A nanobody against a heavy-metal-associated domain from Verrucomicrobiota

The starting design is a 113-residue nanobody that sits against a helix and the adjoining loop of its target, a heavy-metal-associated domain-containing protein from Verrucomicrobiota. All structures and binding effects described here are computed, and none has been measured.

Target sequence: MMIEIEVYAPGLRAESRLLELRGQMDLIPQVRYKVDTHHELVYFELDEPTEVSMKDVMEVFTNIGLQPRLVGQVPEELV

Starting nanobody: EVQLVESGGGVVQPGGSLRLSCVASRISISLNAIAWYRQTPGNQRDWLATINYAGQTRYADSVKGRFTVSRDNAKNTVYLQMNSLRPEDTALYYCRDLRTDYWGQGTLVTVSS

Residues are numbered sequentially along each chain, not by an antibody scheme. The binder's CDR2 follows the helix: Tyr53 rests on target Leu19 and Gly23, Asn52 hydrogen-bonds to the backbone of target Gly23, and Gln56 hydrogen-bonds to target Gln24. Binder Thr50, Asn52 and Arg58 gather around target Leu27, with Arg58 also reaching Ile28 and forming a salt bridge with the target's Asp56. Target Asp26 meets binder Ala33 of CDR1 and Leu98 of CDR3, while target Pro29 lies against Leu98 and framework Trp47. Binder Arg99 sits near the like-charged target Arg22. Each variant substitutes binder residues in the incumbent, the best design so far, and is compared with it.

A33V+Y53S sharply reduces predicted binding. No reliable pose emerges, so there are no new contacts to read. Valine adds branched bulk where the binder meets target Asp26, and serine removes the ring that covers target Leu19 and Gly23, but their effects cannot be separated.

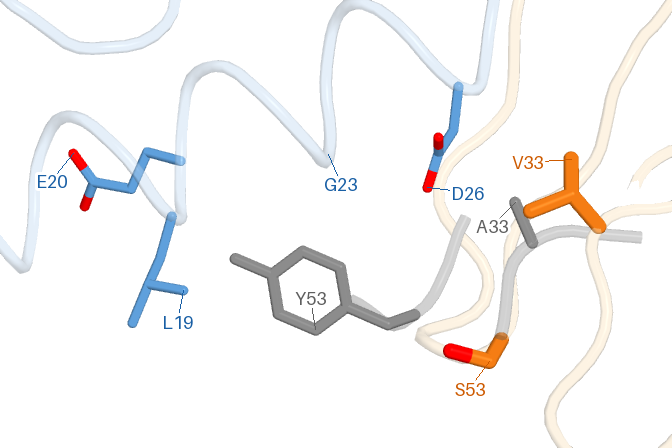
A33V+Y53S near target Leu19, Glu20, Gly23 and Asp26, with old side chains in gray, new ones in orange and target residues in blue. Throughout, dashed lines are the polar contacts of just the one model drawn; the text counts only contacts that most of the models share.

Y53R leaves predicted binding essentially unchanged, and the starting design stays the incumbent. Arginine finds no stable partner in place of the tyrosine's contacts with target Leu19 and Gly23, and binder Asp61 comes near the like-charged target Glu51. The ring appears to contribute little.

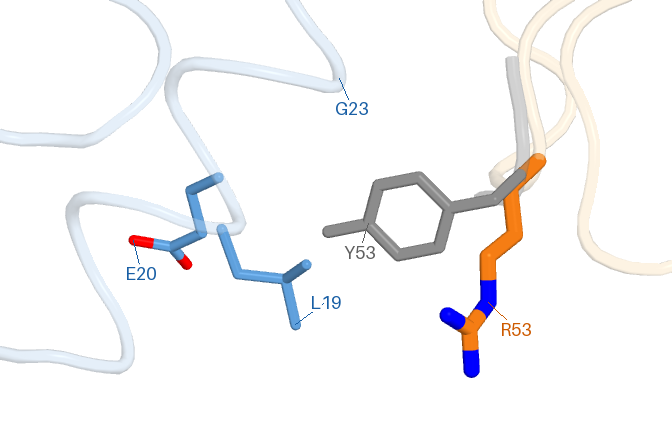
Y53R beside target Leu19, Glu20 and Gly23.

With Q56K+R58T, predicted binding is greatly reduced. The complex cannot be placed with confidence. The pair replaces the amide that bonds to target Gln24 and the arginine that spans target Leu27, Ile28 and Asp56. Threonine is too short and uncharged to do that job, though either substitution could be responsible.

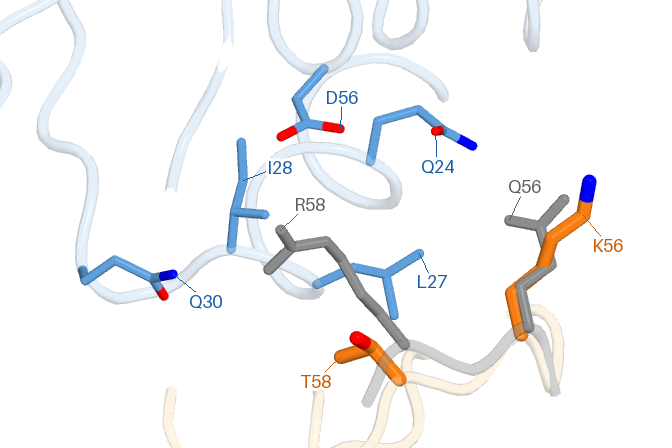
Q56K+R58T among target Gln24, Leu27, Ile28 and Asp56.

N32V improves predicted binding and is carried forward in the new incumbent. Neither asparagine nor valine at this CDR1 position holds a contact with the target. Elsewhere, binder Thr50 now lies against target Asp26 and hydrogen-bonds to its backbone, while binder Asp61 approaches target Glu51. The benefit is probably indirect, perhaps a change in the loop that seats CDR2 better.

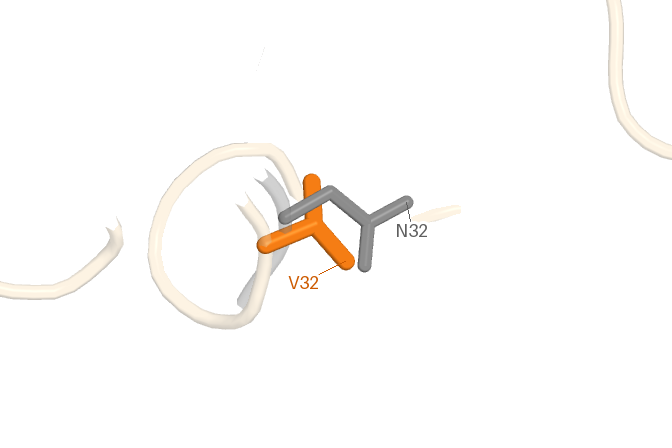
N32V, with no target residue close enough to be drawn.

Predicted binding is reduced by T50G+Y53W. Glycine gives up the threonine's contact and hydrogen bond with target Asp26 and only grazes Leu27. Tryptophan keeps target Leu19 but loses Gly23. Since position 53 has already tolerated losing its contacts, the missing threonine is the likelier cause, although it is not tested alone.

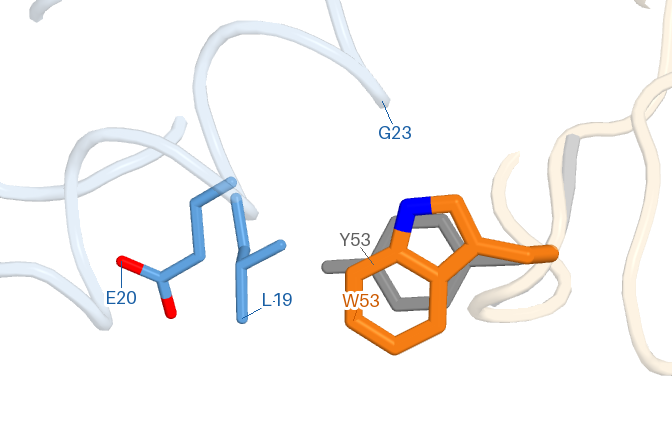
Y53W beside target Leu19, Glu20 and Gly23.

Y53I+L98Y brings a large reduction in predicted binding. The model yields no dependable pose. Isoleucine replaces the ring over target Leu19 and Gly23, and tyrosine puts a long, rigid group where leucine fits against target Asp26 and Pro29. Crowding at position 98 is plausible but not isolated here.

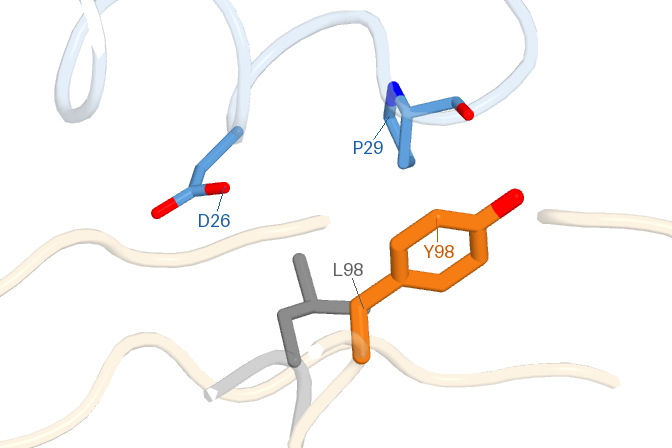
L98Y near target Asp26 and Pro29, with the variant overlaid on the earlier design's pose.

R58Y strongly reduces predicted binding. This substitution alone is enough to leave the pose uncertain. Arginine offers a flexible hydrocarbon stem to target Leu27 and Ile28 and a positive tip to target Asp56. Tyrosine has nonpolar surface but cannot form the salt bridge, which suggests that charge and reach matter here.

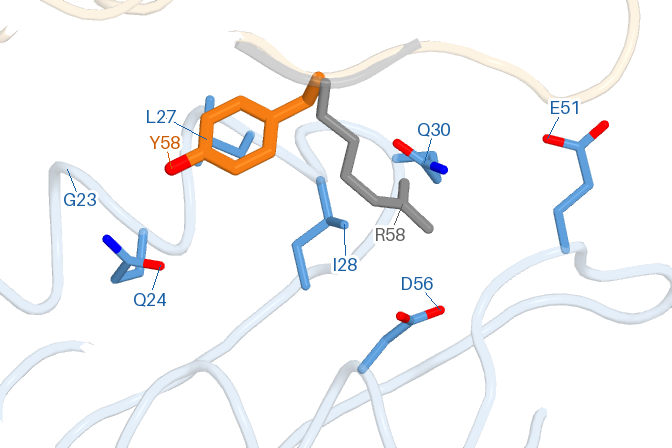
R58Y near target Leu27, Ile28 and Asp56, with the variant overlaid on the earlier design's pose.

For N52D+Q56Y, predicted binding is much reduced. No trustworthy arrangement of the chains is found. The original amides hydrogen-bond to the target's Gly23 backbone and to Gln24. Aspartate cannot donate a hydrogen bond and brings charge close to the helix, while tyrosine is far bulkier than glutamine, so either could disturb the fit.

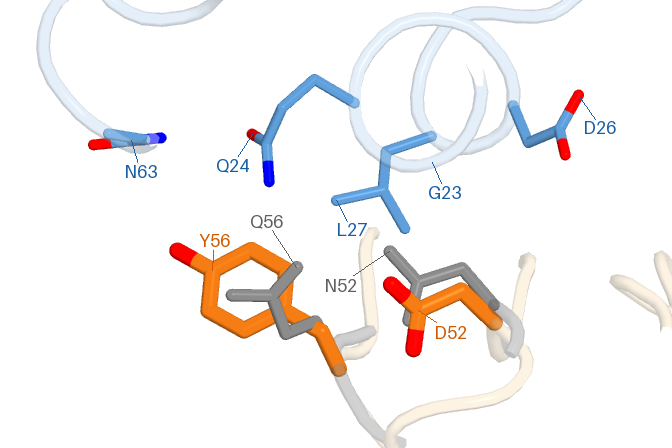
N52D+Q56Y near target Gly23, Gln24 and Leu27, with the variant overlaid on the earlier design's pose.

Y53D makes no real difference to predicted binding and is not adopted. Aspartate has no lasting target contact, and binder Asn52 stops resting on target Gly23. In exchange, binder Trp47 reaches target Gln30, Gln56 meets target Leu27, and Arg99 forms a salt bridge with target Asp26. Position 53 thus accepts either charge, as might be expected at the rim of an interface.

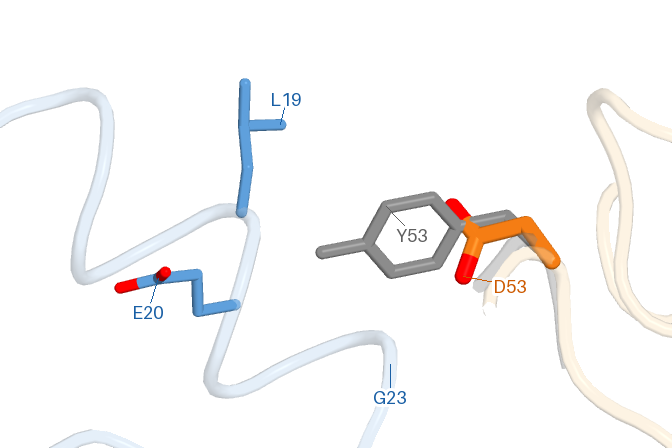
Y53D beside target Leu19, Glu20 and Gly23.

R58Y+L98V reduces predicted binding severely. The pose is again unresolved. Valine shortens the side chain facing target Asp26 and Pro29, but R58Y has this effect by itself, so the variant shows only that valine does not rescue it.

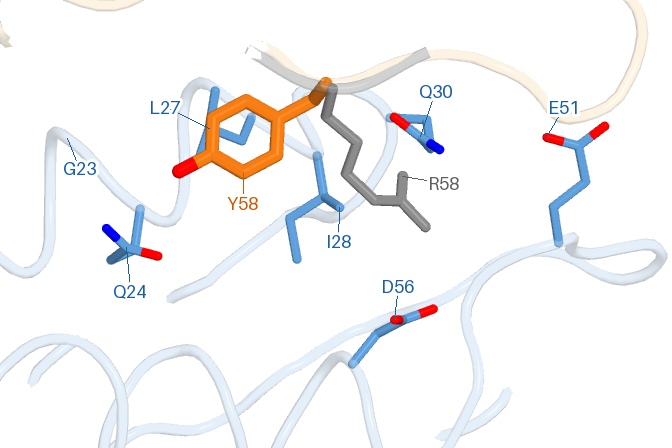
R58Y near target Leu27, Ile28 and Asp56, with this variant overlaid on the earlier design's pose.

Under Q56L+R99D, predicted binding is heavily reduced. Leucine trades the hydrogen bond to target Gln24 for contact with Leu27, and binder Asn52 no longer lies against target Gly23. Aspartate forms a salt bridge with target Arg22, which the incumbent's arginine only brushes. That attractive pairing is not enough. The lost hydrogen bond may outweigh it, or the new acid may be unwelcome near target Asp26.

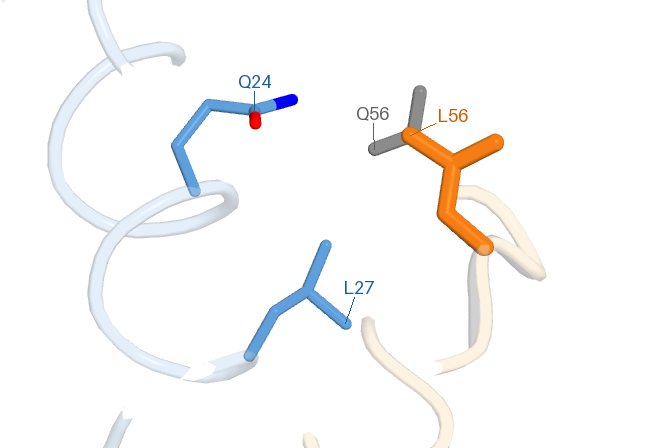
Q56L beside target Gln24 and Leu27.

T57Y reduces predicted binding. Threonine and tyrosine both merely skim target Leu27, so the larger ring adds no useful contact, and binder Asn52 loses its packing against target Gly23. A small shift in CDR2 is possible, but Y53D loses the same packing without penalty, so the contacts do not fully explain the result.

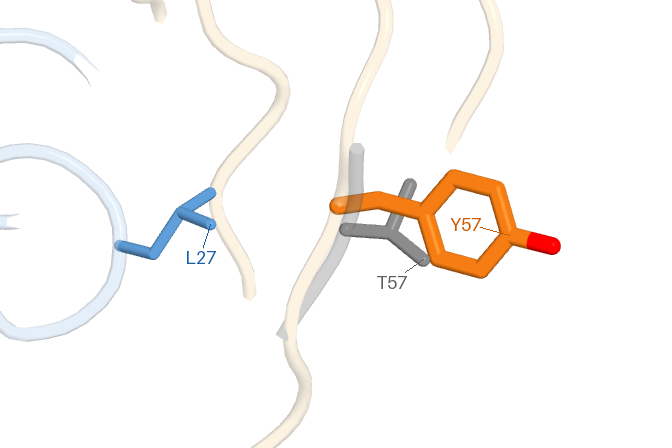
T57Y beside target Leu27.

A33Y lowers predicted binding by a wide margin. The nanobody no longer settles into a credible pose. Alanine presents just a methyl group to target Asp26, and there is probably no room for a ring, a reading that also fits the earlier variant containing A33V.

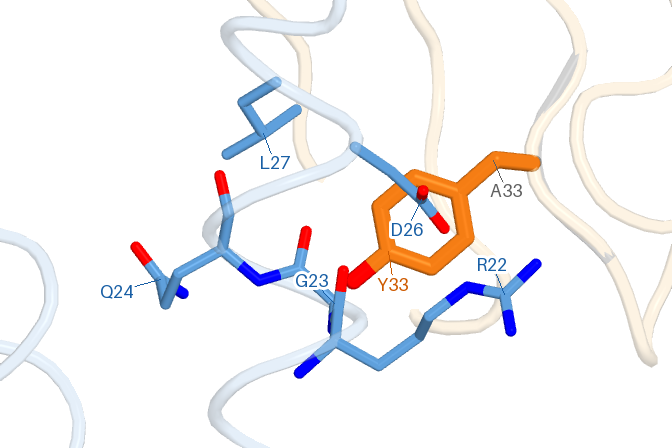
A33Y near target Arg22, Gly23, Asp26 and Leu27, with the variant overlaid on the earlier design's pose.

Predicted binding is steeply reduced with L98F. No convincing pose remains. Phenylalanine is hydrophobic like leucine, so the surface formed by target Asp26 and Pro29 seems to select for shape as well. The earlier variant containing L98Y is consistent with this.

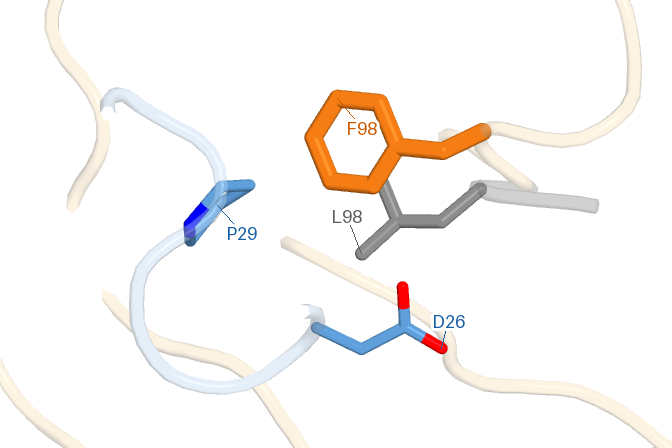
L98F near target Asp26 and Pro29, with the variant overlaid on the earlier design's pose.

A33N+R58T causes a major reduction in predicted binding. Its placement on the target is unreliable. Asparagine enlarges the side chain facing target Asp26, and threonine removes the salt bridge to target Asp56. Both positions have proved sensitive separately, so either could account for the loss.

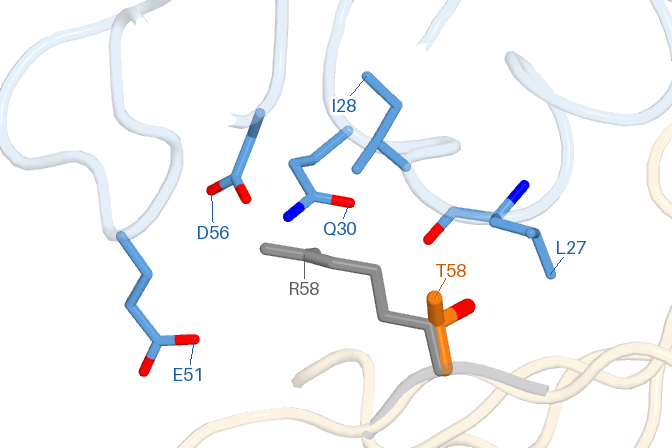
R58T near target Leu27, Ile28 and Asp56, with the variant overlaid on the earlier design's pose.

R58W greatly reduces predicted binding. As with tyrosine, no secure pose is obtained. Tryptophan has ample surface for target Leu27 and Ile28 but no charge for target Asp56, reinforcing the inference that bulk cannot stand in for arginine.

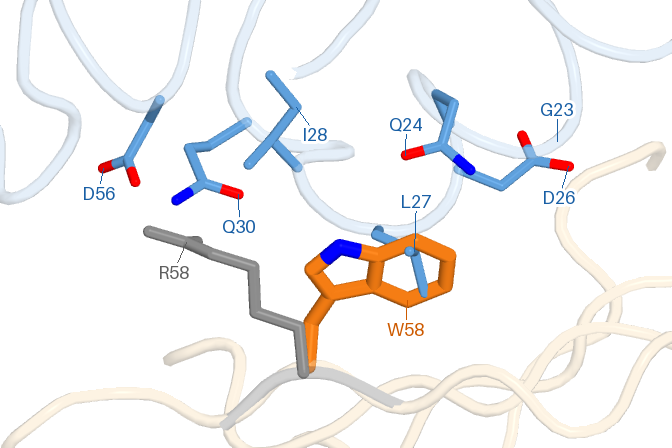
R58W near target Leu27, Ile28 and Asp56, with the variant overlaid on the earlier design's pose.

With T50V+R58F, predicted binding is far weaker. The model cannot settle on a pose. Valine keeps the shape of threonine but lacks the hydroxyl suited to the backbone of target Asp26. Phenylalanine is another uncharged ring at position 58 and may suffice to explain the outcome, leaving the valine's effect unknown.

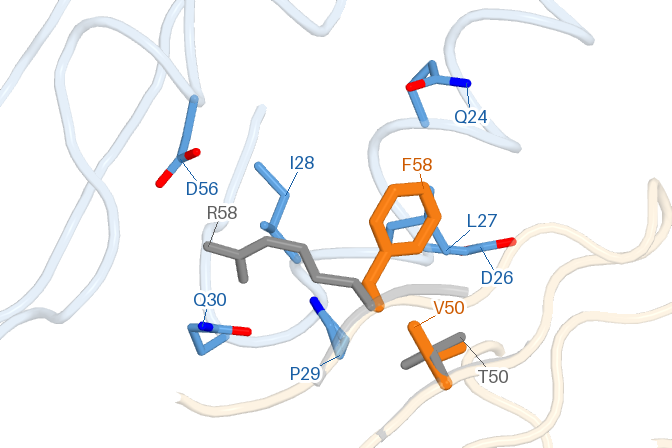
T50V+R58F near target Asp26, Leu27, Ile28 and Asp56, with the variant overlaid on the earlier design's pose.

Y53G+L98I leaves predicted binding much reduced. Isoleucine still meets target Asp26 and Pro29, while glycine has no steady contact. Binder Thr50 loses its hydrogen bond and packing with target Asp26, and Asn52 its packing with target Gly23. New contacts, from binder Gln56 to target Leu27 and a salt bridge from binder Arg99 to target Asp26, do not compensate. Either a more flexible CDR2 or the different branching of isoleucine could be unseating Thr50.

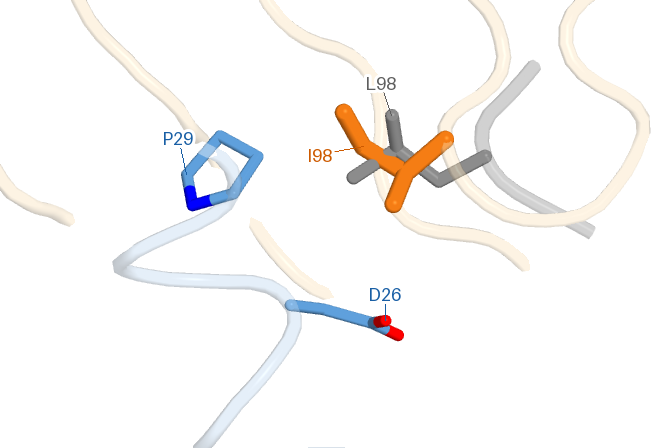
L98I beside target Asp26 and Pro29.

Predicted binding is improved by A33G+R99L, which becomes the incumbent. Glycine draws back to only faint contact with target Asp26, and leucine rests against target Arg22, which the arginine hardly reaches. Leucine can lie along the hydrocarbon stem of Arg22 without charge repulsion, and glycine may relieve a tight spot, but the gain belongs to the pair.

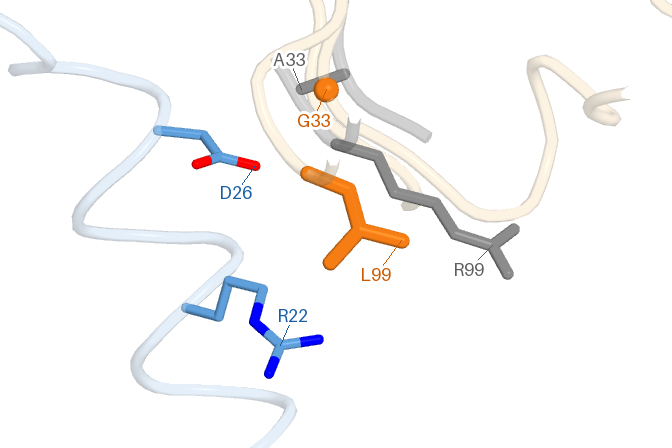
A33G+R99L beside target Arg22 and Asp26.

The best design overall is therefore N32V+A33G+R99L. Its predicted binding is greatly improved over the start, with moderate confidence in the modelled interface. Binder Arg58 now also hydrogen-bonds to the backbone of target Leu27, Tyr53 touches target Gly23 but no longer Leu19, and Asp61 lies against the like-charged target Glu51.

Final nanobody: EVQLVESGGGVVQPGGSLRLSCVASRISISLVGIAWYRQTPGNQRDWLATINYAGQTRYADSVKGRFTVSRDNAKNTVYLQMNSLRPEDTALYYCRDLLTDYWGQGTLVTVSS

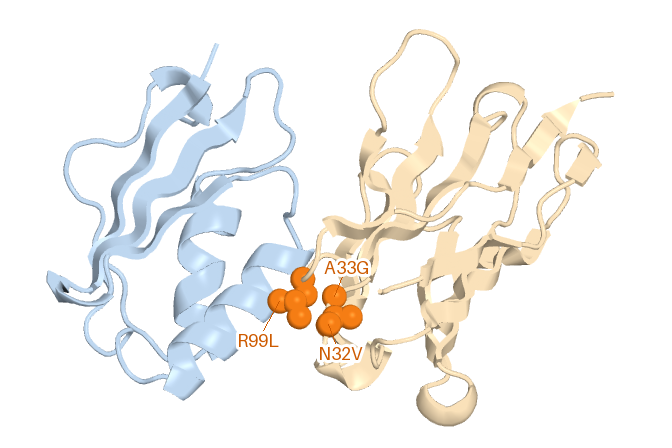
The whole final complex, with the target in pale blue, the binder in pale orange and side chains that differ from the start as orange spheres.

The predictions favor a binder that closely covers the target from Arg22 to Pro29 and reaches its Asp56. The clearest preferences are arginine at binder position 58, combining nonpolar contact with a salt bridge, and leucine at 98 against target Asp26 and Pro29, which Trp47 also covers. The small polar side chains of binder Thr50 and Asn52 suit the target's backbone, and Gln56 suits target Gln24, though these are changed only in pairs. Valine is favored at binder position 32, apparently indirectly, as is glycine at 33 together with an uncharged leucine at 99 facing target Arg22. Position 53 tolerates either charge without benefit. The predictions argue against aromatic rings at binder positions 33, 57, 58 and 98, and against assuming that a new salt bridge will make up for lost hydrogen bonds along the helix.